# Design review: a minibinder for a Chromatiaceae nucleic acid-binding protein

Target, a nucleic acid-binding protein from Chromatiaceae (possibly a single domain of it): MPDTICNTSPLIALDNIGLLGLLEGVYGRVLVAEEVRNEFGSGLPGWIDVVPVQNRNLIRALQLSIDLGESATLALAMERQDARVILDDLKGRKAAQRLGVSFTGLLGVAIKGKQMGVIESVDNVMTRLKQEAPTQSVGASWGEPQGAQR

Starting binder, 74 residues: MREAFLRELRALRRRQRARAERLGANLDALDELFDYYDRFITEAPELSEEEYEFYALSIESALNEYWEVVEAQQ

Folding the sequences together gives this model.
């Protein structure tokens, strides 16, 4: 089973609607880079492991095109034998694709949660994500329509 | 672009659904995936070519998650 490594934005989005536990239900344990922990803040649940990235030069190289959290997330994935990353924006996903790193987003997580019986309704989860963080959804990482103000 | 994207999406849906039926997989979850994207694209304001590319990648990744669970249950 691949390691699941989560970027900052999906963590914040799920936390905002009280559904961080969806990640535990679907993946069991989740990894985050130290940089992602720092961006999220304190107070991660015990089933999230904070893992330092060894190749810090790779973080700096990736930061030329994507933000710090995404750079650390992808660098950590490159250090694991088999990893998937949870990324919610186009630039990060294009970088993952170029690096050959498997990725998913919050819609994919919700679909998997439905299949596994962790949640009953994908539409309910995606609607709550849309309502709780519409102004933070640049690039519509979970497939939400771009509104008139976006 | 919208009509062409939806035509391709619905063709993909038919193929994926036929595969899921052959394997006895969870059709409700698959239907929710495609219902979500069909509604999303149908109701969206005008999308750029880059945005359509993003949603194509998003659909592919969601399907990969779906099939990963199905394969684990076989």
């Amino acid at each position: 089973m691949p390691d699941t490594i989560c970027n900052t934005s999906p963590l914040i989005a799920l936390d905002n609607i009280g559904l961080l536990g969806l990640l535990e239900g679907v993946y069991g344990r989740v990894l985050v880079a130290e940089e992602v922990r720092n961006e999220f803040g304190s107070g991660l649940p015990g089933w999230i492991d904070v893992v330092p990235v060894q190749n810090r030069n790779l973080i700096r190289a990736l930061q030329l095109s994507i933000d710090l959290g995404e750079s650390a997330t992808l660098a950590l994935a490159m250090e694991r034998q088999d990893a998937r990353v949870i990324l919610d924006d186009l630039k990060g996903r294009k970088a993952a694709q170029r690096l050959g790193v498997s990725f998913t987003g919050l819609l994919g997580v919700a679909i998997k949660g439905k299949q596994m019986g962790v949640i009953e309704s994908v539409d309910n989860v995606m609607t709550r994500l849309k309502q709780e963080a519409p102004t933070q959804s640049v690039g519509a990482s979970w497939g939400e329509p771009q509104g008139a103000q976006r | 672009m919208r009509e062409a994207f939806l035509r391709e999406l619905r063709a993909l849906r038919r193929r994926q659904r036929a595969r899921a039926e052959r394997l006895g997989a969870n059709l409700d979850a698959l239907d929710e995936l495609f219902d979500y994207y069909d509604r999303f694209i149908t109701e969206a304001p005008e999308l750029s070519e880059e945005e359509y590319e993003f949603y194509a990648l998003s659909i592919e990744s969601a399907l990969n998650e779906y099939w990963e669970v199905v394969e684990a249950q076989q």

## The site

The binder docks through helices 2 and 3. Helix 2 covers the target's hydrophobic Leu107, Ile111 and Met126, with salt bridges to nearby Lys114 and Asp123. Helix 3 runs from the target's Leu90 and Arg93, past Phe103, to a basic patch formed by Arg84 and Lys112. A target loop around Ser141 and Pro145 borders both helices.

Nothing here is measured: every structure and outcome is a computed prediction. Mutations always refer to the binder.

## Along the two helices

The first candidate, E32R, reverses the charge of a helix 2 glutamate that pairs with target Lys114 and hydrogen-bonds to the backbone of target Val122. The predicted effect is neutral, and the starting design remains the current lead. Arg32 keeps only packing against Val122, but binder Asp28 takes over the salt bridge, which may offset the loss.

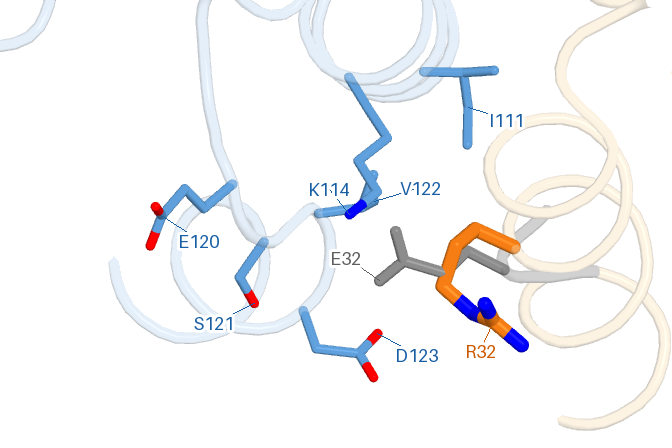
E32R near target Lys114 and Val122, with the old side chain in gray, the new one in orange and target residues in blue. Here and below, any dashes link polar atoms that lie close in one sampled model; the text follows the consensus of the predictions, so the two can differ.

F40Y and S58Q come together. Binder Phe40 rests on target Glu144 and Pro145, while binder Ser58 hydrogen-bonds to target Arg93. The modelled interface deteriorates. Tyr40 loses touch with Pro145, whereas Gln58 keeps the bond to Arg93 and also packs against it. Added bulk may be unwelcome, though neither mutation can be singled out.

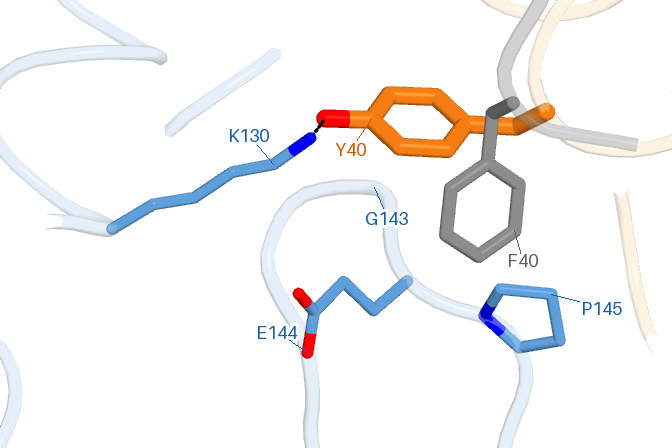
F40Y beside target Gly143, Glu144 and Pro145.

The next candidate combines L33Y and E65K. Binder Leu33 touches target Ile111, and Glu65, on helix 3, forms salt bridges with target Arg84 and Lys112 and hydrogen bonds with target Tyr27 and Thr104. The pair is predicted to bind far more weakly, and the binder cannot be placed reliably. Repulsion between lysine and the basic patch is plausible, but the larger Tyr33 could also contribute.

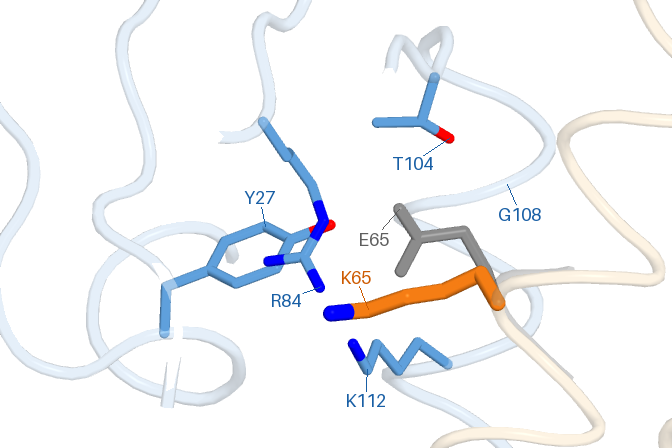
E65K laid onto the earlier design's pose, among target Tyr27, Arg84, Thr104 and Lys112.

## The middle of helix 3 and the basic patch

L57M and S61A alter the middle of helix 3, where Leu57 meets target Gln97 and Ser61 meets target Phe103. The modelled interface improves, making this the current lead. Met57 reaches target Arg93 and Phe103, and Ala61 stays against Phe103. A flexible hydrophobic chain beside a small nonpolar one probably suits the aromatic ring, although their separate contributions are unknown.

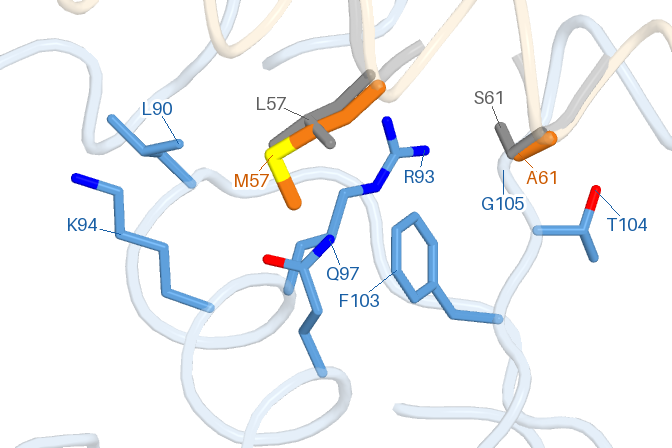
L57M and S61A near target Arg93, Gln97 and Phe103.

E68R replaces a helix 3 glutamate that pairs with target Arg84 and Lys112. The predicted effect is strongly negative. The salt bridges vanish, Arg68 puts positive charge close to Arg84, and binder Glu65 loses its hydrogen bonds. Trading attraction for repulsion is the likely cause.

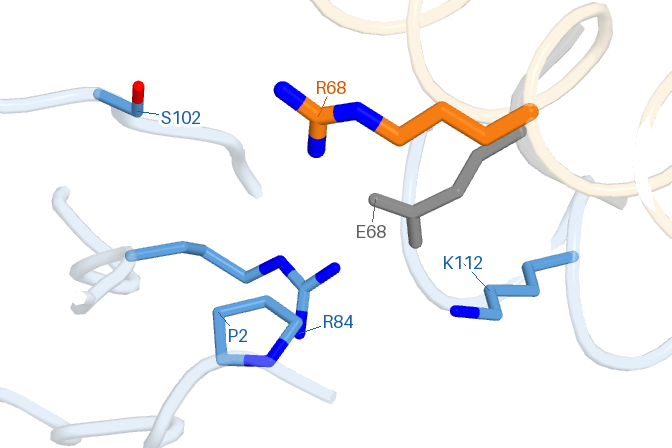
E68R beside target Arg84 and Lys112.

## Helix 2 and its neighbors

F40V shrinks a helix 2 side chain that, in the current lead, lies against target Gly143. This candidate is predicted to bind more tightly and is carried forward. Val40 has no persistent target contact, while binder Glu32 gains packing against target Lys114 and a bond to the backbone of target Asp123. Removing the ring may let helix 2 settle more favorably.

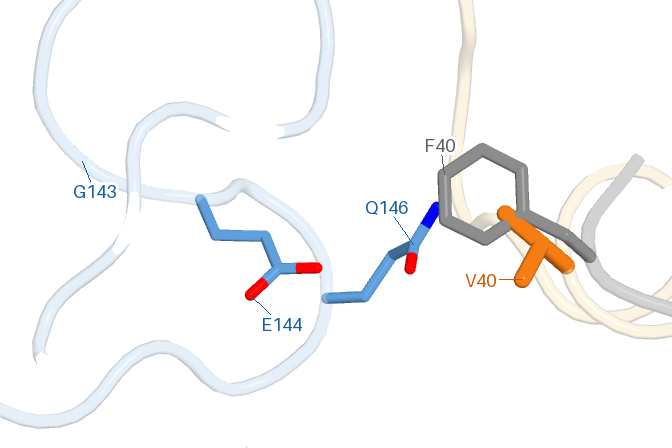
F40V near target Gly143, Glu144 and Gln146.

A29V enlarges a helix 2 alanine touching target Lys114, and the accompanying E65R replaces the glutamate between target Arg84 and Lys112. The modelled interface deteriorates sharply, leaving no trustworthy placement from which to read contacts. As with E65K, positive charge facing the basic patch is a likely problem, but Val29 may share responsibility.

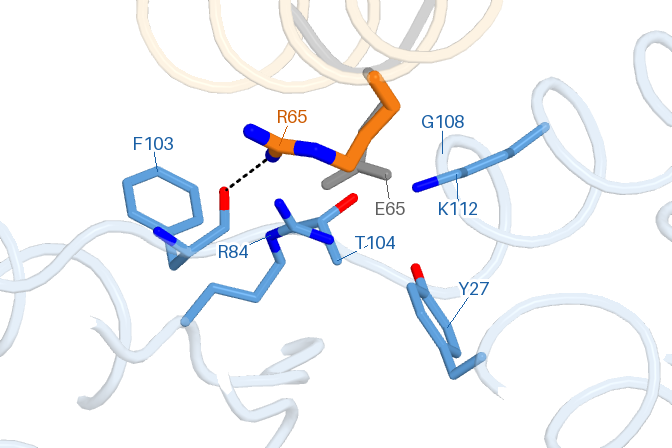
E65R with target Tyr27, Arg84, Thr104 and Lys112.

A29S changes the same alanine against target Lys114, now alongside E51S, at a helix 3 glutamate that only grazes target Pro145. The predicted effect is negative. Ser29 contacts target Gln115 instead of Lys114, and Ser51 rests on Pro145. These contacts offer little explanation; serine's weaker preference for helices may matter.

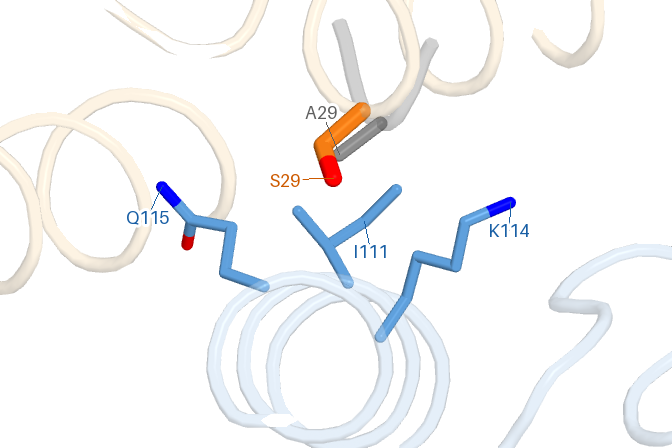
A29S near target Ile111, Lys114 and Gln115.

## Target Arg93 and the adjoining loops

F54Y adds a hydroxyl to a helix 3 ring lying on target Asp88, Asp89 and Leu90. Predicted binding is essentially unchanged, so Phe54 stays. Tyr54 hydrogen-bonds to the backbones of target Asp88 and Ala140, perhaps only repaying the cost of taking its hydroxyl out of water.

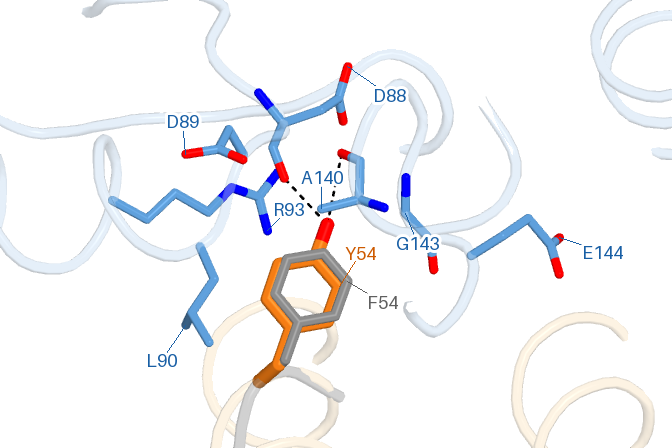
F54Y among target Asp88, Asp89, Leu90 and Ala140.

Y37R and S58D introduce a charge on each helix. Binder Tyr37 lies against target Leu107, and binder Ser58 hydrogen-bonds to target Arg93. The predicted effect is positive, and both mutations join the current lead. Arg37 bonds to the backbone of target Ser141. Asp58 also bonds to Ser141 and forms a salt bridge with Arg93, despite sitting near the negative target Asp88. Elsewhere, binder Leu47, Glu51 and Glu53 gain contacts with target Pro145, Gln146 and Leu90, respectively. This polar network plausibly helps, though the credit cannot be divided between the mutations.

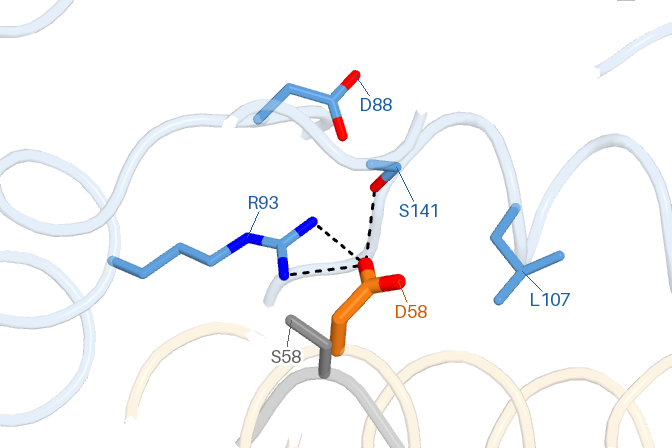
S58D with target Asp88, Arg93 and Ser141.

## Along helix 3

L47W and V69S act at opposite ends of helix 3. Leu47, in the preceding loop, touches target Pro145, and Val69 sits against target Lys112 and Gln115. The candidate is predicted to bind much more weakly. Trp47 still meets Pro145, but Ser69 loses Lys112, and binder Tyr66 loses its backbone hydrogen bond to Gln115. Reduced nonpolar packing at 69, extra bulk at 47, or both could be responsible.

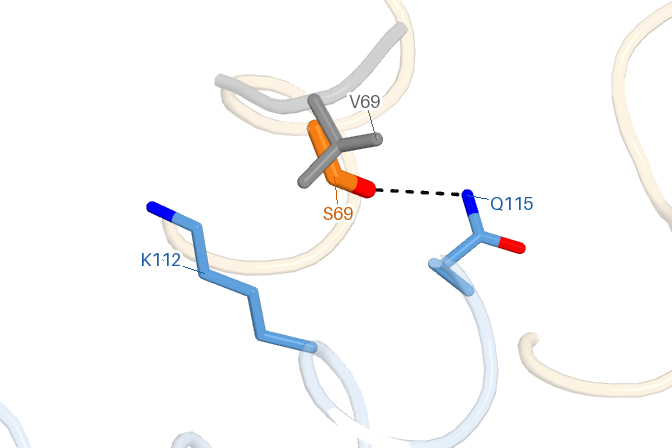
V69S beside target Lys112 and Gln115.

F54Y returns in the current lead, where Phe54 now also touches target Arg93 and the stretch from Gly139 to Ser141. The modelled interface is about as good as before, and the mutation is not kept. Tyr54 bonds to the backbone of target Asp88 but gives up that stretch, so gains and losses may cancel.

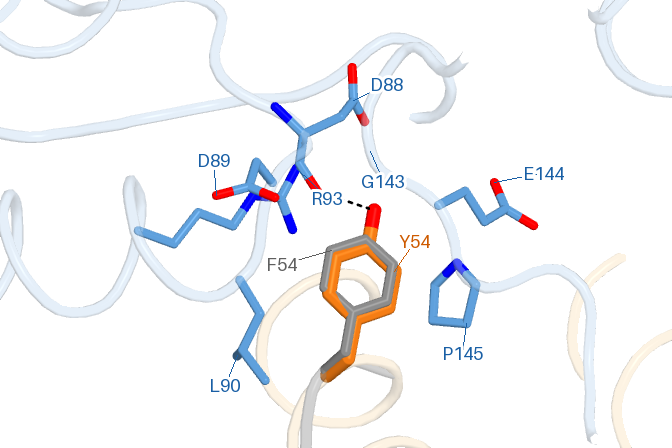
F54Y near target Asp88, Leu90 and Arg93.

E65I removes the carboxylate that pairs with target Arg84 and Lys112 and bonds to target Tyr27 and Thr104. The predicted effect is neutral, leaving the current lead in place. Ile65 makes none of those polar bonds, yet preserves the packing against target Arg84, Thr104, Gly108 and Lys112. Filling this space appears sufficient, which suggests that the lysine and arginine candidates suffer from something beyond loss of the acid.

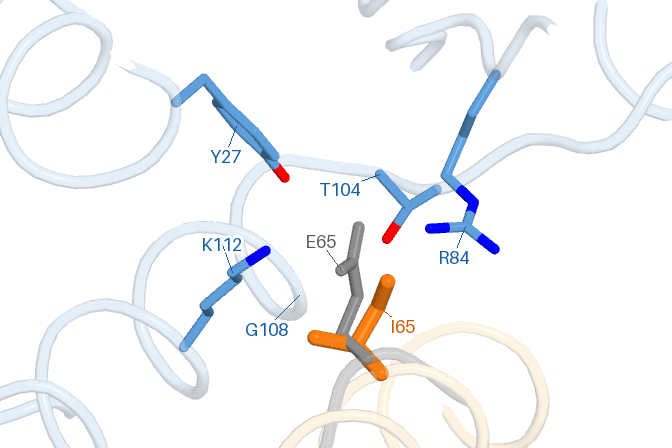
E65I among target Arg84, Thr104, Gly108 and Lys112.

A62L enlarges a helix 3 alanine facing target Leu107. The modelled interface deteriorates. Leu62 finds no additional partner, and although binder Arg37 gains a salt bridge to target Glu144, binder Leu47, Glu51 and Glu53 lose contacts. The larger side chain may nudge the helix out of position.

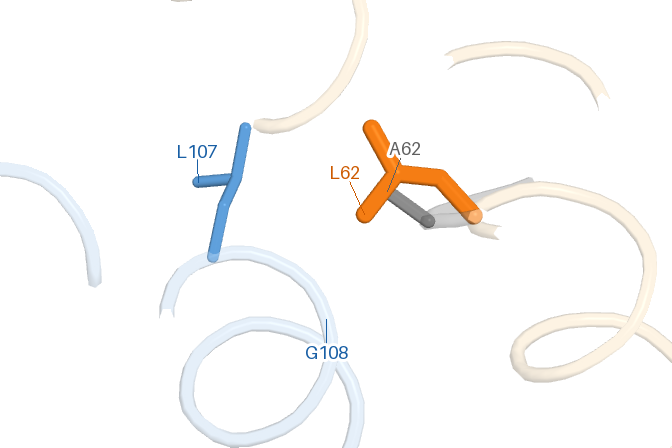
A62L beside target Leu107 and Gly108.

A61F and E68Y introduce aromatic rings where binder Ala61 touches target Phe103 and binder Glu68 pairs with target Arg84 and Lys112. A strongly negative effect is predicted. Phe61 still meets Phe103, but Tyr68 has no lasting contact with the target. Losing the salt bridges would fit the E68R result, though crowding at 61 may add to the cost.

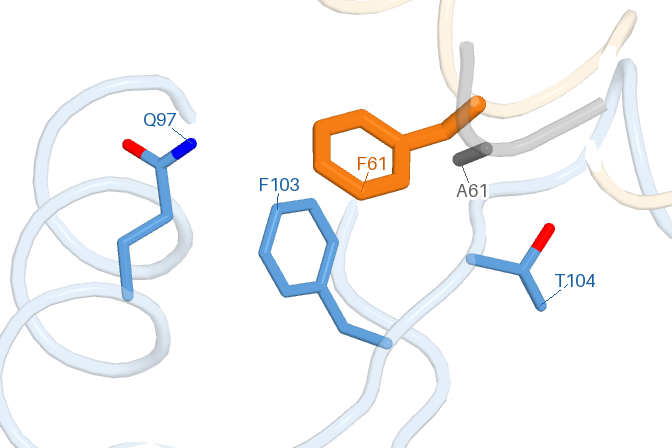
A61F near target Gln97, Phe103 and Thr104.

E50D shortens a helix 3 glutamate touching target Leu90, and comes with F54Y, at the ring between Leu90 and the target's Ser141 loop. Predicted binding holds about level, and neither mutation is kept. Asp50 retains Leu90, while Tyr54 shifts its loop contacts to target Gly143, Glu144 and Pro145, bonding to the Gly143 backbone. The loop seems to accept alternative arrangements with little net gain.

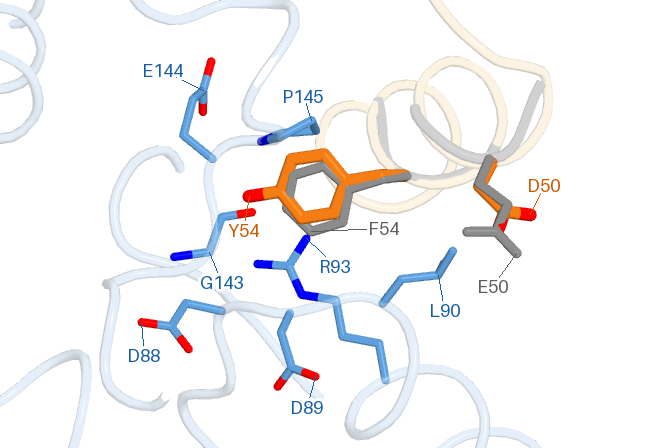
E50D and F54Y with target Leu90, Arg93, Gly143 and Pro145.

## The whole interface

The best design carries Y37R, F40V, L57M, S58D and S61A. Its modelled interface is much improved over the start and is predicted with confidence.

Final binder: MREAFLRELRALRRRQRARAERLGANLDALDELFDYRDRVITEAPELSEEEYEFYAMDIEAALNEYWEVVEAQQ

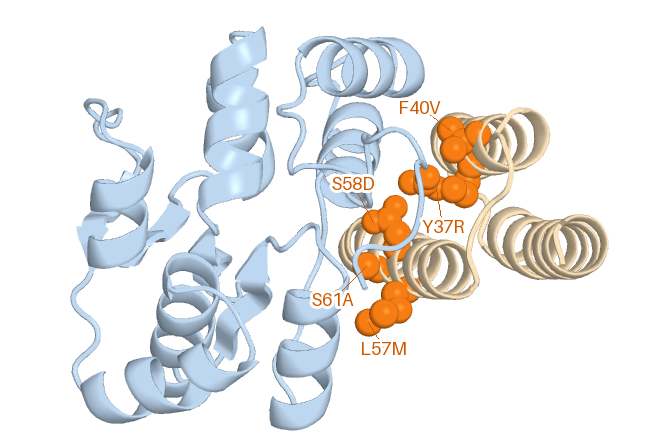
The final complex, with the target in pale blue, the binder in pale orange and side chains that differ from the start as orange spheres.

## What the target wants

The predictions favor a closely fitted nonpolar center. Binder Leu33, Tyr36 and Tyr66 cover the target's Leu107, Ile111 and Met126 surface, though none is tested alone. Against target Phe103, flexible Met57 and small Ala61 are favored as a pair. Smaller residues also do better at binder position 62, where alanine beats leucine, and at 40, where valine beats phenylalanine.

Around that center, the predictions favor complementary charge. The clearest case is an acid at binder position 68, facing target Arg84 and Lys112. Position 65 accepts glutamate or isoleucine, and Val69 adds packing nearby. Binder Asp58 and Arg37 are favored together around target Arg93 and Ser141, while target Lys114 can pair with an acid at either 32 or 28. Position 54 takes phenylalanine or tyrosine about equally well.

The predictions argue against positive charge facing the basic patch, removal of the acid at 68, and bulk at 62. Large residues at 33, 47 and 61, serine at 51 or 69, and replacements for Ala29 also warrant caution, but that evidence comes only from paired mutations.